The target is an EfeO-type cupredoxin-like domain-containing protein from an Eisenbacteria bacterium.

Target sequence: MRTRKWLGYGLMAAIAVLPLVACNRTHSNQTAGGEVHVDVTDKGFEPADVIIPAAQPVTLVMTRKTDQTCAKSVEFASLQKSYPLPLNQPIRIELPASQKGVLSYECGMHMLTGRVIVQ

Starting minibinder sequence: DDLLFLAKFYYYYYPPNSYEALLIFLKTLYEMLEEEIRRRPNRRLKRFKKAAKKMIEKLEKNPKNEKKFEEIKEAVYFMIKEIIEILEQ

Computed backbone of the complex, before any changes:
Amino acid sequence: MRTRKWLGYGLMAAIAVLPLVACNRTHSNQTAGGEVHVDVTDKGFEPADVIIPAAQPVTLVMTRKTDQTCAKSVEFASLQKSYPLPLNQPIRIELPASQKGVLSYECGMHMLTGRVIVQ
Amino acid sequence: DDLLFLAKFYYYYYPPNSYEALLIFLKTLYEMLEEEIRRRPNRRLKRFKKAAKKMIEKLEKNPKNEKKFEEIKEAVYFMIKEIIEILEQ
């Protein structure tokens, strides 16, 4: 009766705490699940260099976290592709399986740079 | 000194508010960047010179495009802010 309402709140709180702790600490492990994350901040692309394994497809996930940047888009000249970077919206960029080397990219205004290092 | 004066003038007082004013400002900025780089080479200023040249080309290709004008105007604002920081180090 009345007690089930309040027990529901307690159960929800306990469950929510456990997943949050696990997710927060894995952001620096960019190899998990074949995804690599890059944020656009006031300082540019962070991290500016990411490392991926050769011969394996990887999804590059870019999210612009600030309006205080010229990086409203990103360009991969060697792929002849450009992607918009809307504020706080992750953009998924599929990187095909690649040979060892460096894939460079720039913001659309050519002021900020980053690299995907394929090893 | 001329580059720092131009940058501060833009940043604090008179940002361009028309296509022609922005284009003239960018061409002036490009020339002053080239002169400053010649006097004191700087990797970030070299990148900004290259970016300014591409912005000039985009404006000339898109002379009546208000969206492109506003995007470039905003980019120039951030470039100017960075130039002031570099030159005041």

All structures and outcomes here are computed predictions, not laboratory measurements.

Design 1 makes the edit E74Q in helix 4 of the binder and is disfavored by the calculation. E74 forms a salt bridge with the target's K72, which neutral glutamine cannot preserve, and the model no longer places the binder reliably. The charge probably matters. The starting sequence remains the template, the best design so far, on which each new edit is made.

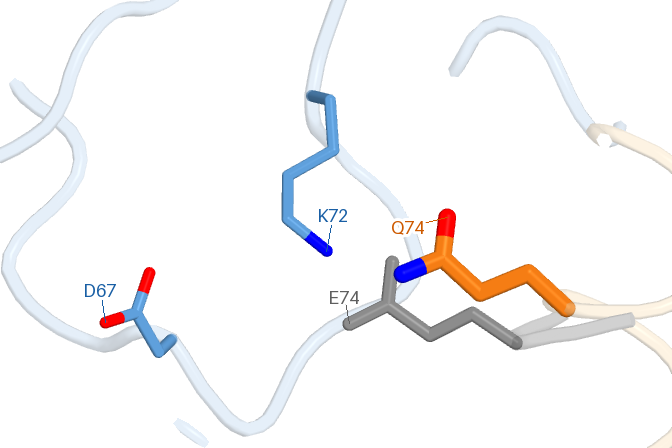
E74Q near the target's D67 and K72, with the old side chain in gray, the new one in orange and target residues in blue. Throughout, dashed lines are the polar contacts of just the one model drawn; a bond that most other predictions lack is treated as absent in the text.

Design 2, E82Y, is expected to enhance affinity. The helix 4 glutamate has no lasting contact with the target, whereas tyrosine lies against its M111 and L112, nonpolar loop residues that plausibly suit an aromatic ring. Elsewhere, the binder's R47 gains a salt bridge to the target's E106. Y82 joins the template.

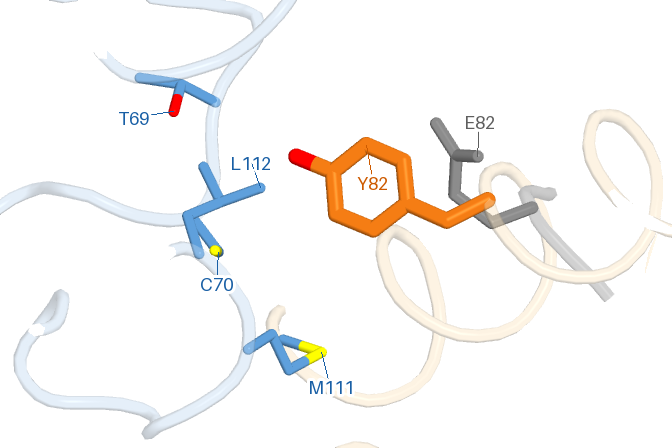
E82Y with the target's T69, C70, M111 and L112.

Design 3 carries F78L, which the calculation disfavors. F78, in helix 4, rests against the target's loop residues Q68, T69 and C70. With leucine the binding mode becomes uncertain, perhaps because a smaller, branched side chain cannot cover this stretch as a flat ring does.

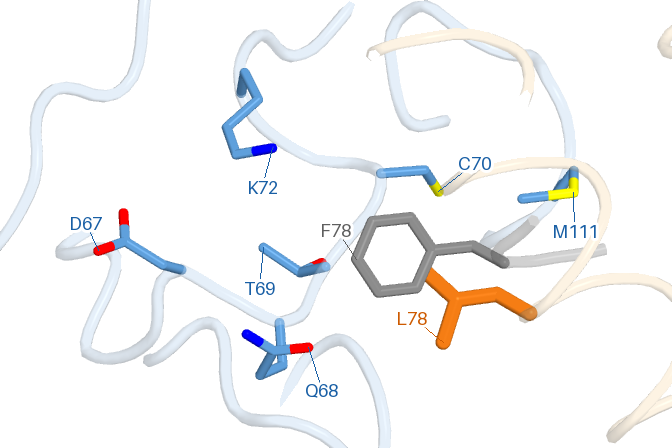
F78L beside the target's Q68, T69 and C70.

With A75G, design 4 is favored by the calculation. Alanine in helix 4 sits against the target's M109, while glycine only grazes M109 and M111. Removing the methyl group may let the helix settle more comfortably over these methionines, though the contacts alone do not explain the gain. G75 is carried forward.

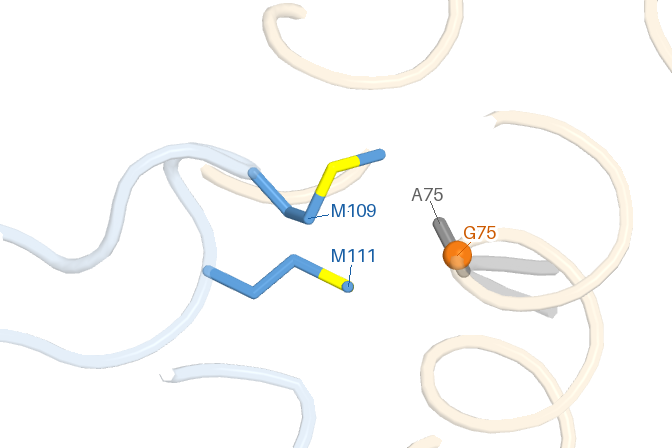
A75G with the target's M109 and M111.

Design 5 combines E71L, F78M and M79L, all in helix 4, and is expected to reduce affinity. Each replacement keeps its predecessor's partners on the target: position 71 brushes M109, 78 meets Q68, T69 and C70, and 79 meets M111. The fit may be poorer, but no single edit can be blamed.

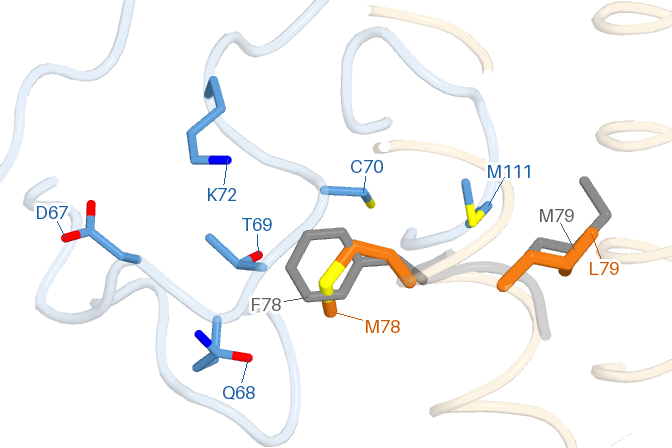
F78M and M79L near the target's Q68, T69, C70 and M111.

In design 6, F78W is strongly disfavored by the calculation. Tryptophan reaches the same target residues as phenylalanine, Q68, T69 and C70, so no lost partner accounts for the result. Since leucine also fares worse, the site seems to select for a particular size and shape.

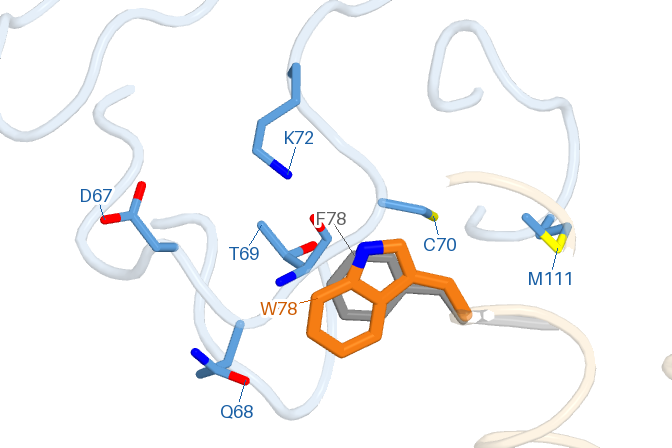
F78W against the target's Q68, T69 and C70.

Design 7 introduces A51G and is expected to reduce affinity sharply. The helix 3 alanine touches the target's H110, and glycine loses that contact. Glycine also tends to destabilize helices, which could add to the cost. The substitution that helps at binder position 75 thus does not transfer here.

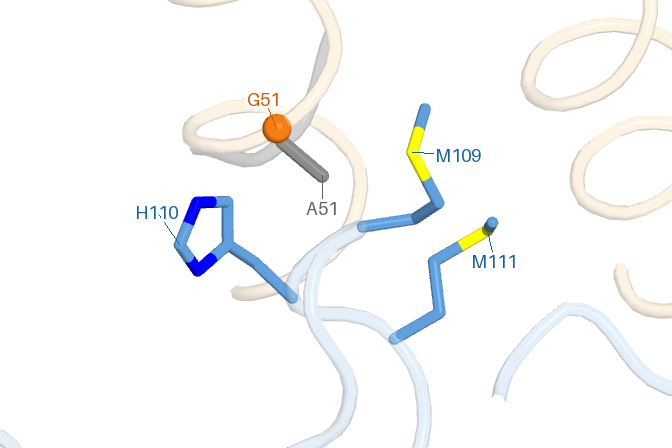
A51G with the target's M109, H110 and M111.

Design 8 brings together R47S, I72V and F78H, and the calculation strongly disfavors it. In the template, R47 of helix 3 pairs with the target's E106 and lies along H110, M111 and T113, while I72 just reaches M109. Serine lacks arginine's length and charge, and histidine puts a more polar ring against the target's Q68–C70 loop. No dependable complex emerges, and the edits' effects cannot be separated.

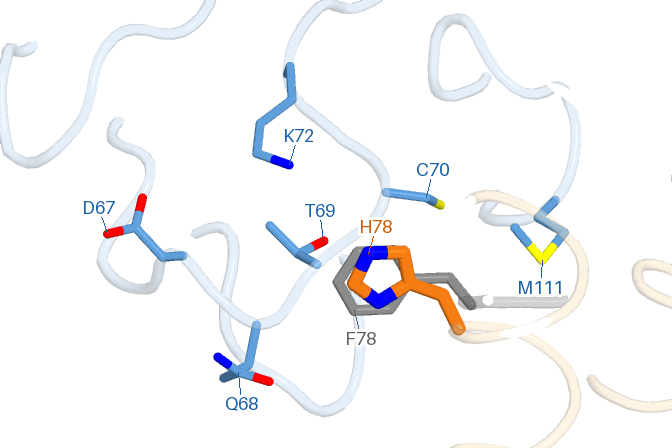
F78H near the target's Q68, T69 and C70.

For design 9, the edit is M79Y, and a large reduction in affinity is expected. The flexible binder methionine nestles against the target's M111, but with tyrosine the model finds no convincing arrangement. A rigid, bulky ring probably does not fit that space.

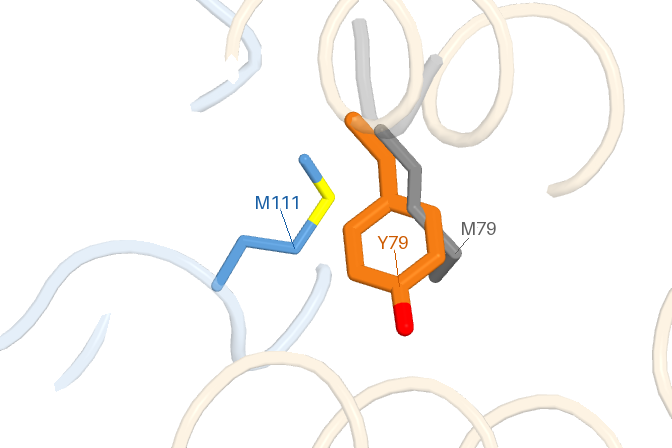
M79Y beside the target's M111.

Design 10, with A51V, F78Y and M79H, is heavily disfavored by the calculation. These edits disturb the positions facing the target's H110, Q68–C70 loop and M111, respectively, and the binder's placement becomes unreliable. Added bulk or polarity could be responsible at any of them.

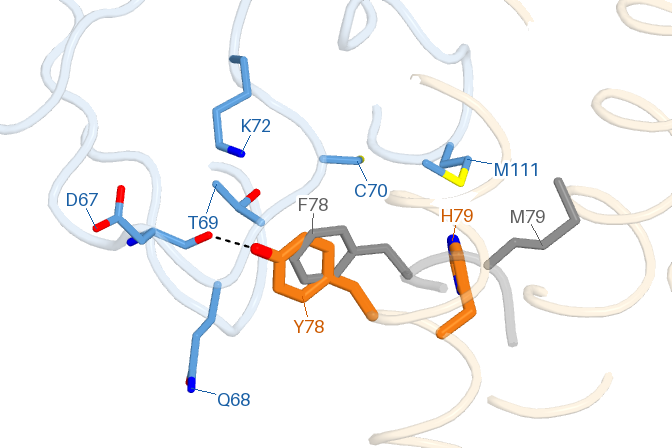
F78Y and M79H with the target's Q68, T69, C70 and M111.

Design 11 pairs K50R with K54I in helix 3 and is expected to enhance affinity. K50 has no persistent partner, but arginine forms a salt bridge with E106 on a target strand. Isoleucine keeps the contact K54 makes with the target's H110, offering that ring a wholly nonpolar surface. Either edit may contribute, and both enter the template.

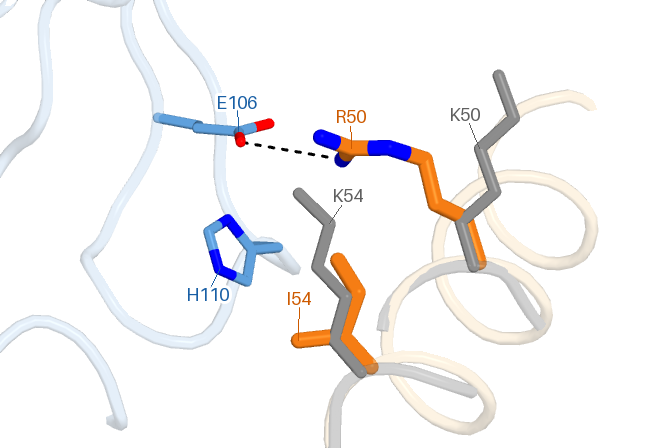
K54I and K50R with the target's E106 and H110.

R47K and Y82F make up design 12, which is expected to reduce affinity greatly. Lysine still lies along the target's H110, M111 and T113 but loses the salt bridge to E106. In the current template, Y82 hydrogen-bonds to the target's C70 backbone and contacts C70, M111 and L112; phenylalanine, lacking the hydroxyl, retains only L112. Both edits look conservative, yet each gives up a polar interaction.

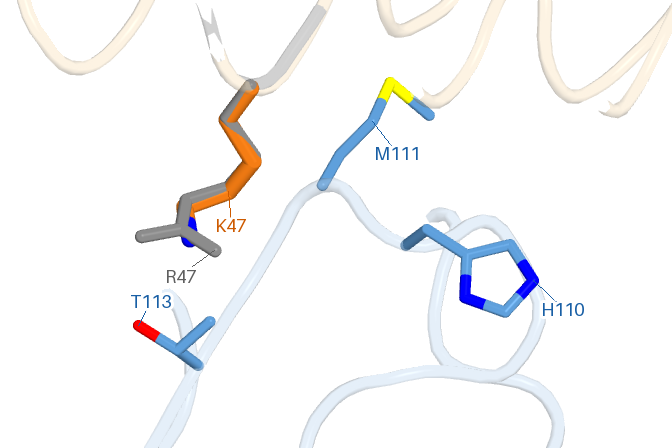
R47K near the target's H110, M111 and T113, with the old binder laid onto the new pose.

Design 13 applies F78W to the updated template and is disfavored by the calculation. Tryptophan again meets the target's Q68, T69 and C70, but the binder shifts its position, possibly to accommodate the larger ring.

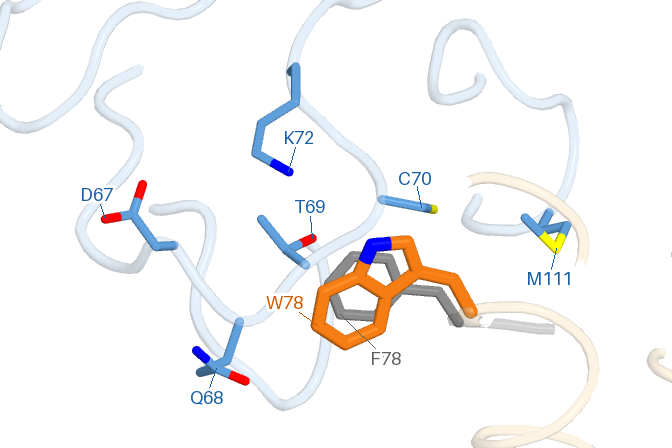
F78W with the target's Q68, T69, C70 and K72.

The edits in design 14 are K81Q and Y82H, and the calculation disfavors them by a wide margin. K81, in helix 4, only skims the target's Q68, whereas Y82 holds a backbone hydrogen bond and nonpolar contacts. The shorter histidine is therefore the likelier cause, but it is not tested alone, and the predicted complex is too uncertain to inspect.

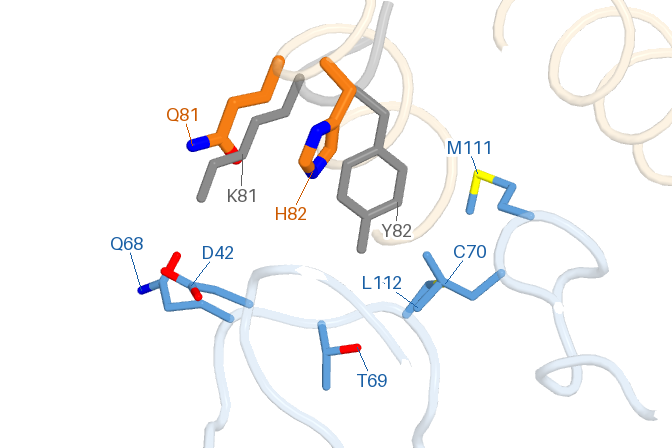
Y82H and K81Q near the target's Q68, C70, M111 and L112.

Design 15, carrying R50T and Y82V, is expected to reduce affinity substantially. Threonine cannot reproduce the salt bridge from R50 to the target's E106, and valine has neither the reach nor the hydroxyl that tyrosine uses at the target's C70. The model settles on no trustworthy placement, and either loss could be the reason.

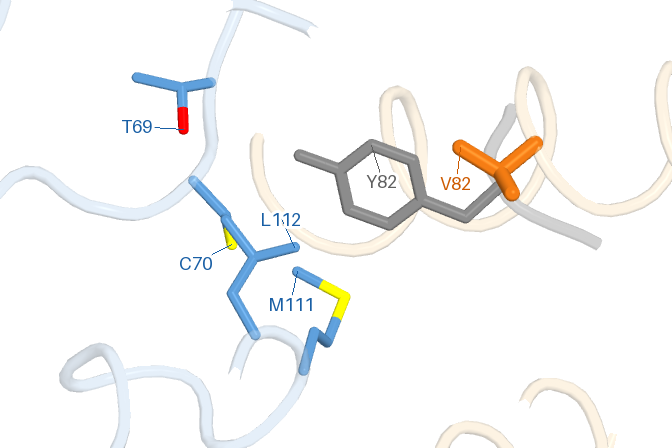
Y82V with the target's T69, C70, M111 and L112.

Design 16 makes F48Y, K53R and M55Y in helix 3 and is favored by the calculation. Y55 keeps methionine's contact with the target's M109 and adds a hydrogen bond to its backbone. Position 48 stays against the target's M111, and 53 still has no stable partner. Meanwhile, the binder's R47 trades its E106 salt bridge for a hydrogen bond to the M111 backbone, and its E71 now rests on M109. The new backbone bonds plausibly help, though no edit is isolated. All three pass into the template.

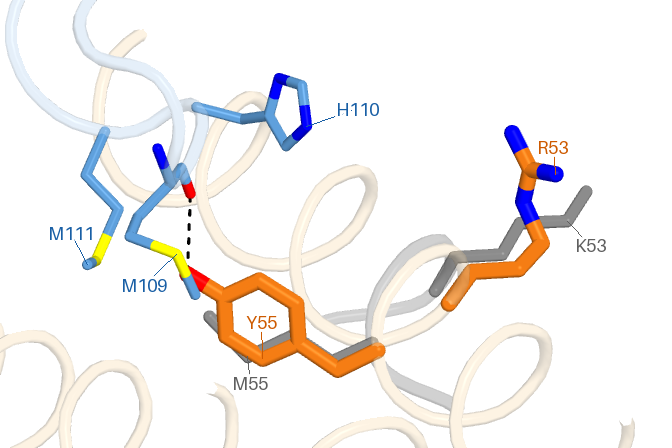
M55Y and K53R with the target's M109, H110 and M111.

Design 17 couples R47N with F78W, and a steep reduction in affinity is expected. The short asparagine loses the bond to the target's M111 backbone and only brushes H110, M111 and T113. W78 keeps the usual loop partners, but the binder's E71, E74 and Y82 lose their contacts with the target's M109, K72 and L112, respectively, suggesting that helix 4 sits less well.

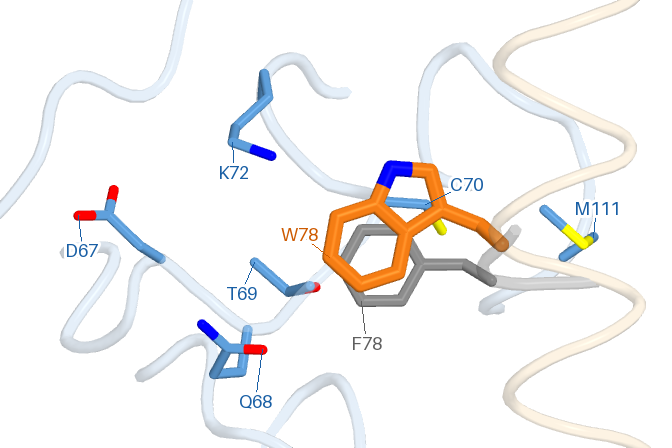
F78W near the target's Q68, T69, C70 and K72.

Design 18, with R47Q, K58V and E71R, is disfavored by the calculation. Q47 hydrogen-bonds to the target's E106 and H110 backbone and touches H110 and M111, but gives up arginine's M111 backbone bond and T113 contact. V58, in helix 3, loses a faint contact with H110, while R71 stays against M109. New hydrogen bonds evidently do not guarantee a gain, although the cost cannot be assigned to one edit.

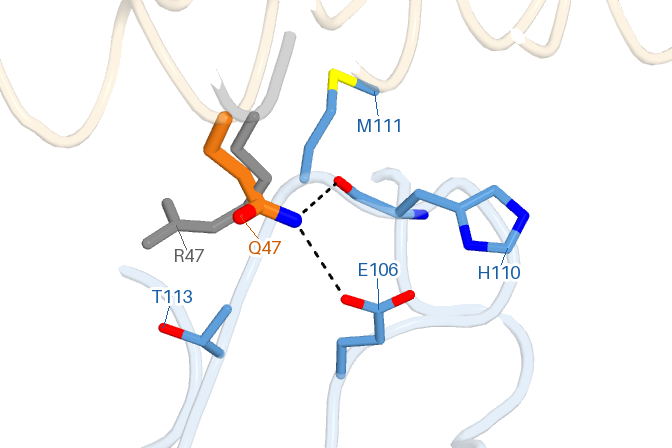
R47Q with the target's E106, H110, M111 and T113.

The best overall is design 16, which carries F48Y, K50R, K53R, K54I, M55Y, A75G and E82Y. The calculation favors it far above the start and models its interface with confidence.

Final sequence: DDLLFLAKFYYYYYPPNSYEALLIFLKTLYEMLEEEIRRRPNRRLKRYKRAARIYIEKLEKNPKNEKKFEEIKEGVYFMIKYIIEILEQ

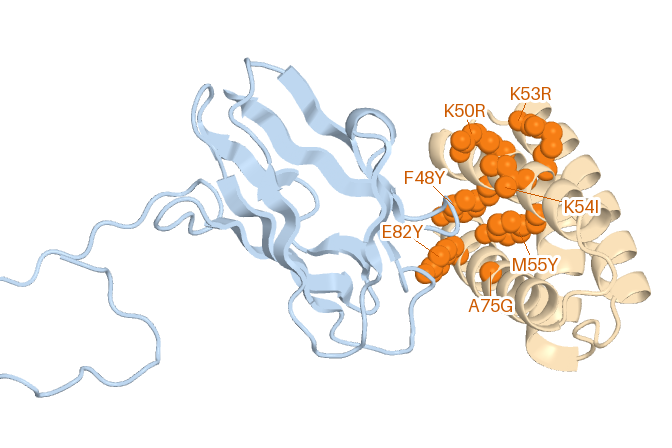
The final complex, with the target in pale blue, the binder in pale orange and side chains that differ from the start as orange spheres.

The predictions favor a binder whose helices 3 and 4 enclose the target's M109–L112 loop with closely fitting side chains. Binder residues Y48 and M79 meet M111, A51 and I54 meet H110, Y55 and E71 meet M109, and Y82 spans C70, M111 and L112. F78 covers the neighboring Q68–C70 loop. Single edits support phenylalanine at 78, flexible methionine at 79, alanine at 51, glycine at 75 and tyrosine at 82.

Around this core, the predictions favor an acidic residue at 74 for the target's K72 and arginine at 50 for its E106, with R47 and Y55 hydrogen-bonding to the loop backbone. The evidence for positions 47, 48, 50, 54 and 55 comes only from combined edits. The changes to avoid are neutralizing E74, glycine at 51, leucine or tryptophan at 78, and tyrosine at 79. Every design that replaces R47 or Y82 is also disfavored, though always with other edits present.